# Antibody replacements against a bacterial Rieske subunit

The target is the Rieske iron-sulfur subunit of a bacterial cytochrome bc1 complex.

Target sequence (residues unprefixed): MIDAGGSRRPAVTGGDMKFSEIPEGEGVKGEIDGRNVAAFKATETELLLFENSCTHMNCPTDWNKEDKTWDCPCHGSRFYAYGSVINGPATEPLQQLDFRVENDEIILF

Starting Fv (heavy chain H:, light chain L:, each numbered sequentially): VH: EVQLLESGGGLVQPGGSLRLSCAASGLTFDKYPMTWVRQAPGKGLEWVSGIDPDSEYIYYADSVKGRFTISRDNSKNTLYLQMNSLRAEDTAVYYCAKASPLSNALDYWGQGTLVTVSS VL: DIQMTQSPSSLSASVGDRVTITCRSSQGISKNLAWYQQKPEKAPQSLIYAASNLQSGVPSRFSGSGSGTDFTLTISNLQPEDFATYYCQQHARHPLTFGGGTKVEIK

The predicted pose of the binder on its target:
């Protein structure tokens, strides 16, 4: 697919998650380069990316729109939008991922 | 308007006990972790204890483990701190504080209640 | 436990000055750092969360920066109401430890 800017999108880079498609103040889960990611767009200029893997036993989390949290369905751990633990059994924050945005594509390092 | 109001402070002898309360209003109390922070006279802030929204996970500073018990009653919008085996170094103003919706940062604080442990 | 080292412990400044306060964590905490302001005989108040985000109602002359282990609070154009003690706190993992505080005094 060719993006609106006339640049040809590389076939093997980016993912199913576009920077512009993440609403401000919301989290979105998706996949980039085969990795499950949890993305929280705090402001139009601040995006945080986490590996979408609960730090207790690696279950993917779900975004809770009402509470602005990442909720693990397996054992009930919950994480704030910024990735720190609300309640266990997890004790470590979600793993933050480094990335850059290029032509609306989120590219992991 | 979020309001947190501590009570139960006072003068107590070493080895004694006190129970602090924090009445909360203007929030959905059962959605947020709650925290006790203390400040000895002329000193900095010290995190004391935290409790998750449903009381399943509870945390203590090493300095108070085994002596203090944090609890909450969500039906009364009230946070508690049971302080036993009090020592002189527990003398402080005790604040209750609320975790923010987005992080464990403490976005609202009470006015504090003074605990003095003295012979 | 994560230790938070805050510096300086005190500083003197004049109205209109730009002041900088630093906070260093003993372990990586990403952006999970908060700043609080405490005026004499008052409860602390939230200033900044997640390293750089101003709480509602906080003047734009306050700013925070940093990630990982090194963090900075900057106050530009210091005002009379800014003479207070400032604390950092990591909010990544329990126990949620505070820095030792920085007292900003009028010169």
């Amino acid at each position: 697919m060719i993006d609106a800017g006339g640049s040809r999108r590389p076939a093997v880079t980016g993912g199913d998650m576009k920077f512009s498609e993440i609403p401000e103040g919301e989290g979105v889960k998706g996949e980039i380069d085969g990795r499950n990611v949890a993305a929280f767009k705090a402001t139009e200029t601040e995006l945080l990316l986490f590996e979408n893997s609960c730090t207790h036993m690696n279950c993917p989390t779900d975004w809770n729109k009402e509470d602005k949290t990442w909720d693990c369905p397996c054992h009930g751990s919950r994480f704030y939008a910024y990735g720190s633990v609300i309640n266990g059994p997890a004790t470590e924050p979600l793993q933050q991922l480094d990335f850059r945005v290029e032509n609306d594509e989120i590219i992991l390092f | 308007e979020v309001q947190l109001l501590e009570s139960g402070g006072g003068l107590v002898q070493p080895g004694g006990s006190l129970r602090l309360s924090c009445a909360a209003s203007g929030l959905t109390f059962d959605k947020y972790p709650m925290t006790w922070v203390r400040q000895a006279p002329g000193k900095g802030l010290e995190w004391v204890s935290g409790i998750d929204p449903d009381s399943e996970y509870i945390y203590y500073a090493d300095s108070v483990k085994g002596r203090f018990t944090i609890s909450r009653d969500n039906s009364k919008n009230t946070l508690y701190l049971q302080m036993n085996s009090l020592r002189a170094e527990d003398t402080a103003v005790y604040y209750c504080a609320k975790a923010s919706p987005l992080s464990n940062a403490l976005d609202y604080w009470g006015q504090g209640t003074l605990v003095t442990v003295s012979s | 436990d994560i230790q938070m080292t805050q510096s300086p412990s005190s500083l003197s400044a004049s109205v209109g000055d730009r002041v900088t306060i630093t906070c260093r964590s003993s372990q990586g905490i990403s952006k999970n750092l908060a700043w609080y302001q405490q005026k004499p005989e008052k409860a602390p108040q939230s200033l900044i969360y997640a390293a750089s985000n101003l709480q509602s109602g906080v003047p734009s002359r306050f700013s925070g920066s940093g990630s990982g282990t090194d963090f900075t609070l900057t106050i530009s154009n210091l005002q009379p109401e800014d003479f207070a003690t400032y604390y950092c706190q990591q909010h990544a993992r329990h126990p949620l430890t505070f820095g030792g505080g920085t007292k900003v005094e009028i010169k």

All structures here are computed models, and the binding outcomes are predictions drawn from them rather than measurements.

## The heavy-chain loops

H:K31R is predicted to leave binding about unchanged from the starting design, our initial reference. In CDR-H1, the lysine forms a salt bridge with D67, and arginine reaches E66 as well. The added pairing brings no evident gain, so lysine stays.

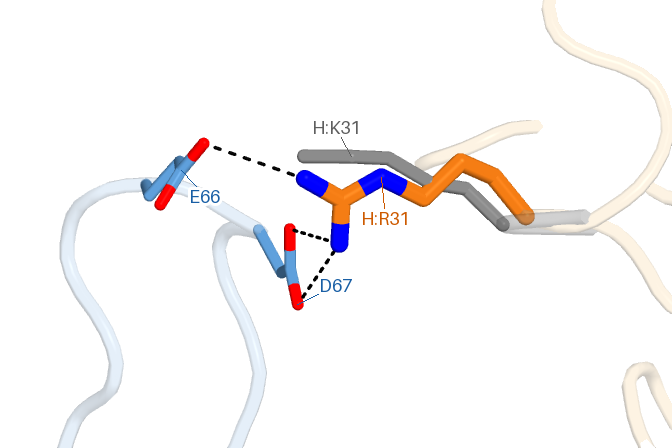
H:K31R beside E66 and D67, with the old side chain gray, the new one orange and target residues blue. In every panel, a dashed line is a polar contact in that particular model; some don't hold up in repeat predictions, and the text doesn't count them.

H:S103F + H:N104M, in CDR-H3, is predicted to bind worse. In the reference, the serine only grazes Y80 and S84, while the asparagine lies against Y80 and hydrogen-bonds to it and to the V85 backbone. The mutant cannot be placed reliably, so added bulk and lost polarity are both only possible causes.

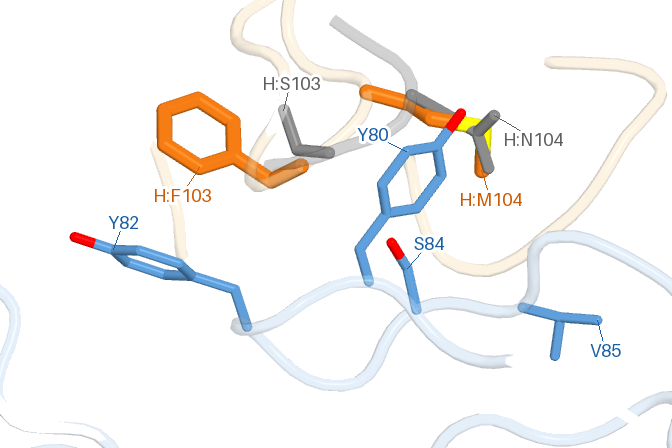
H:S103F + H:N104M with Y80, Y82, S84 and V85.

By the model, H:P53Q is about as likely to bind as the reference. The CDR-H2 proline rests on I86, whereas glutamine only brushes I86 and R78. H:Y57 gains a hydrogen bond to the G88 backbone and H:P33 leaves Y80, changes that may offset each other. Proline is retained.

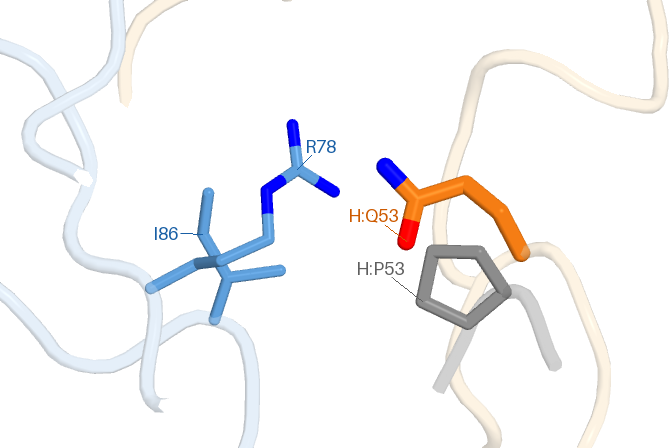
H:P53Q near R78 and I86.

H:K31A + H:S103G is expected to hurt. Alanine cannot make the D67 salt bridge, and glycine removes a lightly engaged side chain and may loosen CDR-H3. With no dependable model of the complex, their effects cannot be separated.

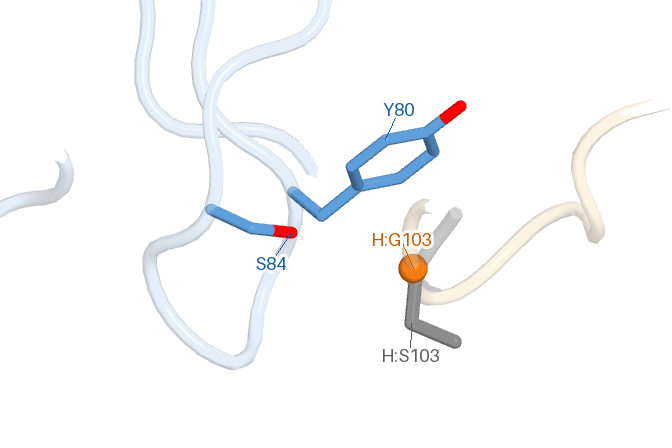
The H:S103G site with Y80 and S84.

H:P33D + H:L102N is predicted to destabilize the complex severely. The reference sets H:P33 against Y80 and I86, and H:L102 against K68 and Y82. No convincing pose emerges for the mutant, but putting polar groups on these largely nonpolar surfaces plausibly costs both packing and desolvation energy.

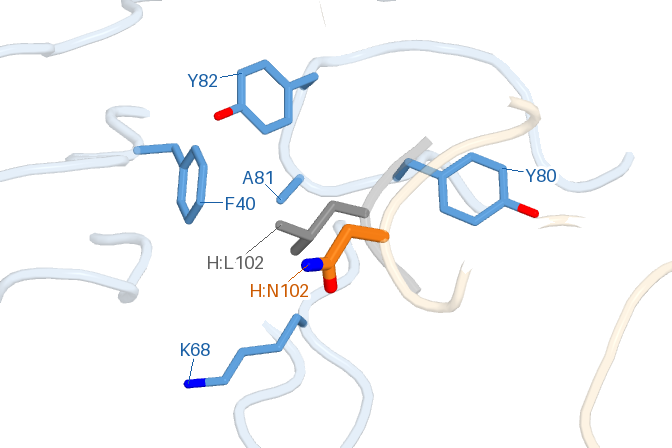
H:L102N among F40, K68, Y80, A81 and Y82.

## CDR-H3 and the Y80–S84 stretch

H:S103N is predicted to bind better and becomes the reference. Where serine hardly engaged, asparagine packs against Y82 and hydrogen-bonds through its backbone to S84. The pose shifts: H:Y57 bonds to N87, H:Y59 to the I86 backbone, and H:L102 pairs main chain to main chain with A81. The H:K31 salt bridge goes, as does the packing of H:P33 on Y80 and H:D52 on N87. The benefit probably comes from this reseating as a whole.

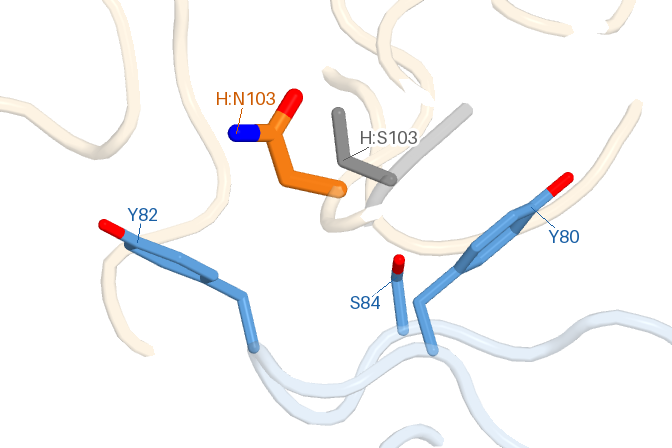
H:S103N with Y80, Y82 and S84.

H:S100R is much less likely to bind, by the model. This CDR-H3 serine only skims Y80, and the mutant has no trustworthy pose. The contacts offer no explanation, though a long, charged side chain might disturb the loop.

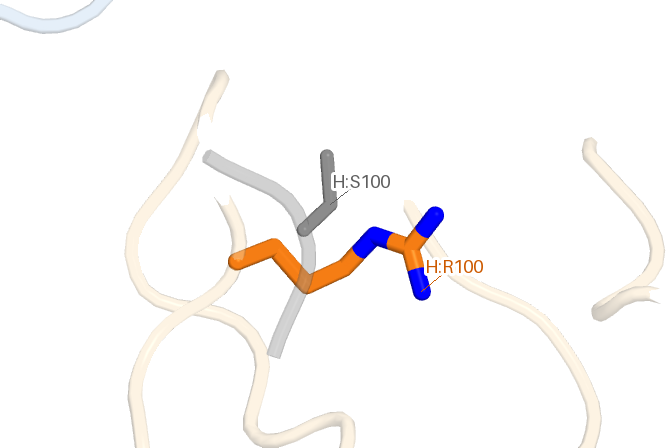
H:S100R, with no target residue close enough to be drawn.

H:Y59P + H:N104M is predicted to destabilize the complex. Proline forfeits the CDR-H2 tyrosine's bond to the I86 backbone, and methionine still lies on Y80 but no longer hydrogen-bonds to it. The bonds from H:Y57 to N87 and H:N103 to S84 also disappear. Both mutants containing H:N104M fare worse, although neither tests it alone.

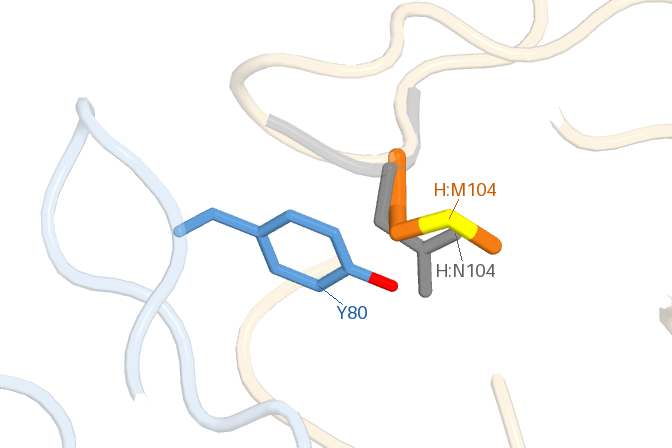
H:N104M against Y80.

## The light-chain face

L:G28P + L:Y49R is expected to hurt badly. Position L:28 in CDR-L1 stays at the fringe of E92 with either residue. The framework tyrosine, however, packs against Y82, and arginine finds no lasting partner. Losing that aromatic contact is the more visible explanation, but proline could also strain its loop.

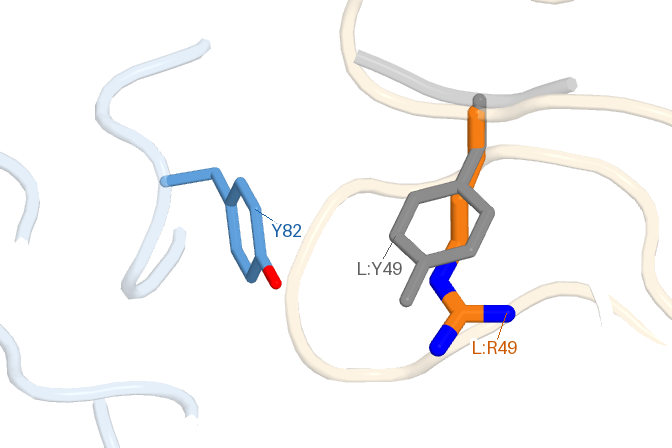
L:Y49R beside Y82.

L:S30E + L:K31R is predicted to bind much better, and both replacements enter the reference. In CDR-L1, serine had only glancing contact with L94 and Q96; glutamate lies along P93 and Q95 and hydrogen-bonds to the Q96 backbone. Arginine keeps lysine's packing on Q96 and adds a salt bridge to D98. Together they appear to extend the interface along this target loop, with neither separately accountable for the gain.

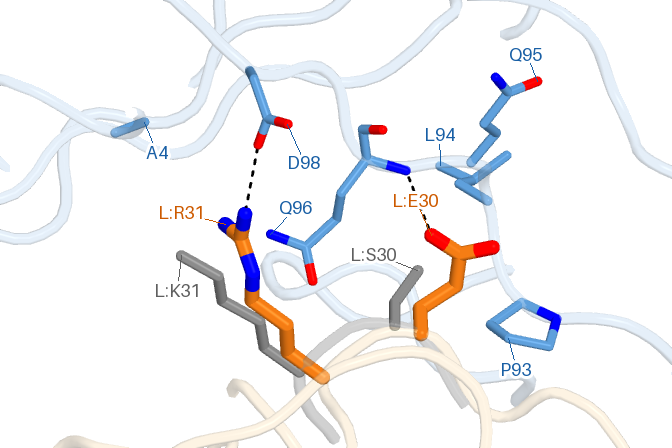
L:S30E + L:K31R along P93, L94, Q95, Q96 and D98.

A large predicted destabilization follows from L:A92N. This CDR-L3 alanine touches P93 and makes a main-chain hydrogen bond with V85, and asparagine keeps only the P93 contact. Although L:R31 gains a bond to Q96, H:N103 loses its bond to S84, H:Y57 leaves I86 and L:E30 leaves P93. The larger side chain probably prevents the backbones from approaching closely.

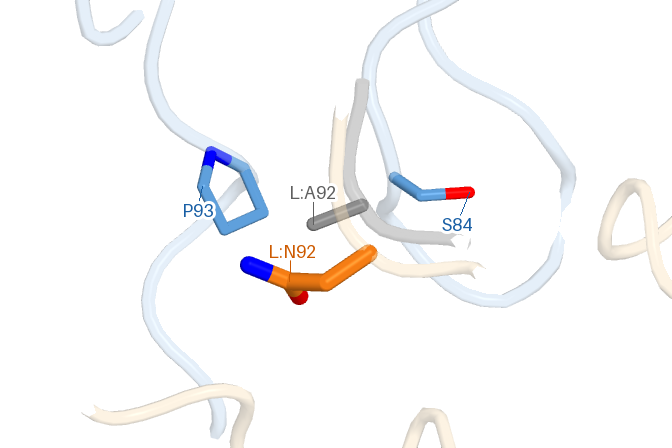
L:A92N with S84 and P93.

With L:N32G, binding is predicted to be far worse. The asparagine rests against S84, while glycine makes no persistent contact. Its CDR-L1 neighbors suffer too: L:E30 loses Q95 and the Q96 backbone, and L:R31 loses its D98 salt bridge. A side chain here seems to support the loop's placement.

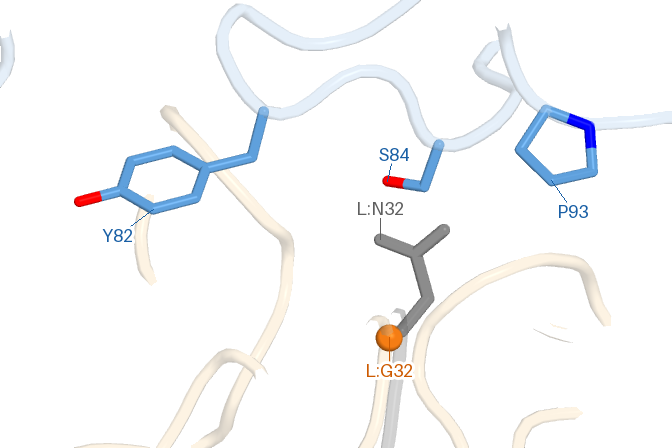
L:N32G facing Y82, S84 and P93.

## Both chains around Y82

H:N103V + H:N104D makes binding much less likely, by the model. Valine still packs against Y82 but lacks the backbone bond to S84, while aspartate preserves both the packing and the hydrogen bond at Y80. The pose moves, restoring the starting contacts of H:K31 with D67 and H:D52 with N87. H:Y57 trades its I86 packing and N87 bond for contact with G88, and H:Y59 releases the I86 backbone. This looks like a partial reversal of the earlier reseating, though the new charge may also cost something.

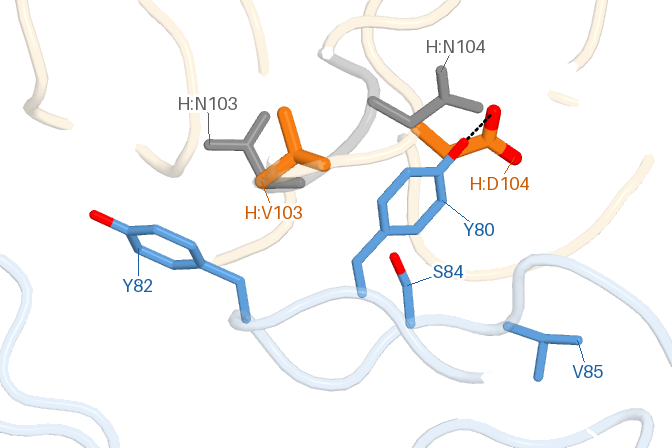
H:N103V + H:N104D with Y80, Y82, S84 and V85.

L:N32L + L:H94P is expected to help, and this mutant takes over as the reference. Leucine spans Y82, S84 and P93, where asparagine packed only against S84. In CDR-L3, histidine lightly touched Y80, V85 and I86, and proline just grazes V85. H:P33 returns to Y80, while the bonds from H:Y57 to N87 and the L:H91 backbone to S84 are lost. Filling the space between the Y82 and P93 rings is a plausible benefit, but the proline may contribute too.

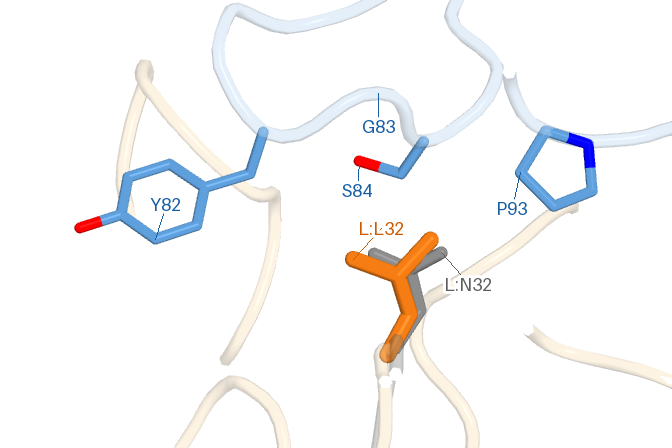
L:N32L among Y82, G83, S84 and P93.

L:Y49D + L:N53D is predicted to bind far worse. Aspartate at L:49 gives up the Y82 contact, as arginine did. In CDR-L2, L:N53 hydrogen-bonds to E46, so its replacement puts like charges side by side, presumably repelling each other. The L:R31 salt bridge to D98 also breaks, and gains elsewhere, including a bridge from L:R93 to E92, do not compensate.

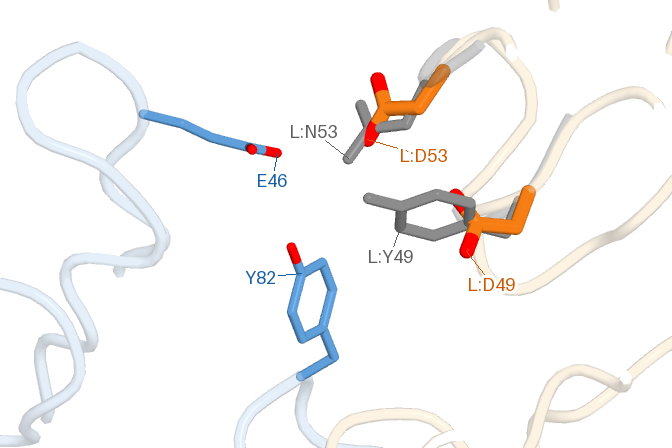
L:Y49D + L:N53D with E46 and Y82.

H:P101M + L:L32F is expected to hurt. Methionine reaches K68 from a CDR-H3 position where proline scarcely met Y80, and phenylalanine adds G83 to leucine's contacts. L:R31 picks up target L48 and L:R93 pairs with E92, but L:E30 leaves P93 and Q95, and H:Y57 leaves I86. Extra bulk may displace neighbors, or CDR-H3 may miss proline's rigidity.

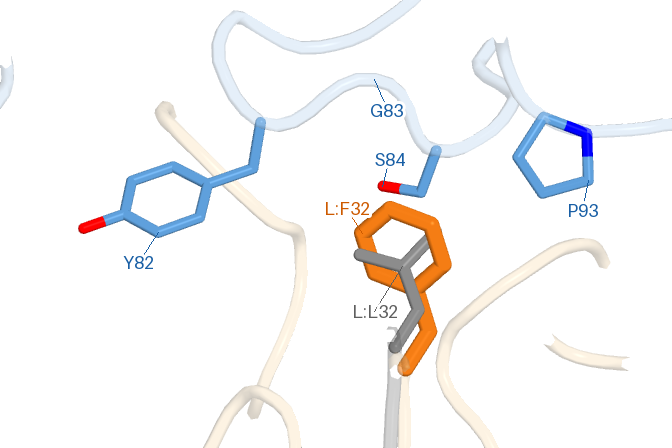
L:L32F with Y82, G83, S84 and P93.

## What the target asks of a binder

The best design carries H:S103N + L:S30E + L:K31R + L:N32L + L:H94P. It has a confidently modeled interface and is predicted to bind far better than the start.

Its sequence is: VH: EVQLLESGGGLVQPGGSLRLSCAASGLTFDKYPMTWVRQAPGKGLEWVSGIDPDSEYIYYADSVKGRFTISRDNSKNTLYLQMNSLRAEDTAVYYCAKASPLNNALDYWGQGTLVTVSS VL: DIQMTQSPSSLSASVGDRVTITCRSSQGIERLLAWYQQKPEKAPQSLIYAASNLQSGVPSRFSGSGSGTDFTLTISNLQPEDFATYYCQQHARPPLTFGGGTKVEIK

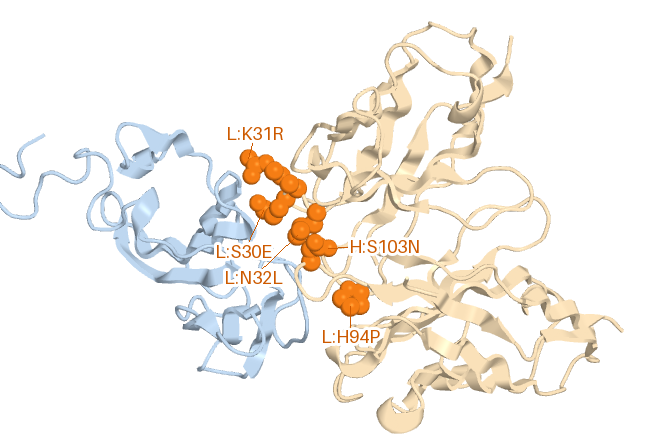
The whole final complex, with the target pale blue, the binder pale orange and side chains that differ from the start as orange spheres.

The predictions favor surrounding Y82 with an aromatic ring at L:49, leucines at H:102 and L:32, alanine at L:50 and asparagine at H:103, the only replacement that helps when tested alone. Nearby, Y80 suits proline at H:33 and a neutral hydrogen-bonding side chain at H:104, while tyrosines at H:57 and H:59 cover I86 and N87.

They also favor close main-chain approach, with H:L102 bonding to A81 and Y82, H:N103 to S84, and a small residue at L:92 to V85. Toward the edges, the preferred design uses L:R93 against V85 and T91, L:E30 along P93–Q96, L:R31 opposite D98 and a neutral donor at L:53 facing E46.

The modeled outcomes argue against arginine at H:100, asparagine at L:92 and glycine at L:32. Less directly, from paired replacements, they discourage charge at L:49, an acid beside E46, and polar substitutes at H:33 and H:102. An added contact is worth having only if the surrounding ones hold.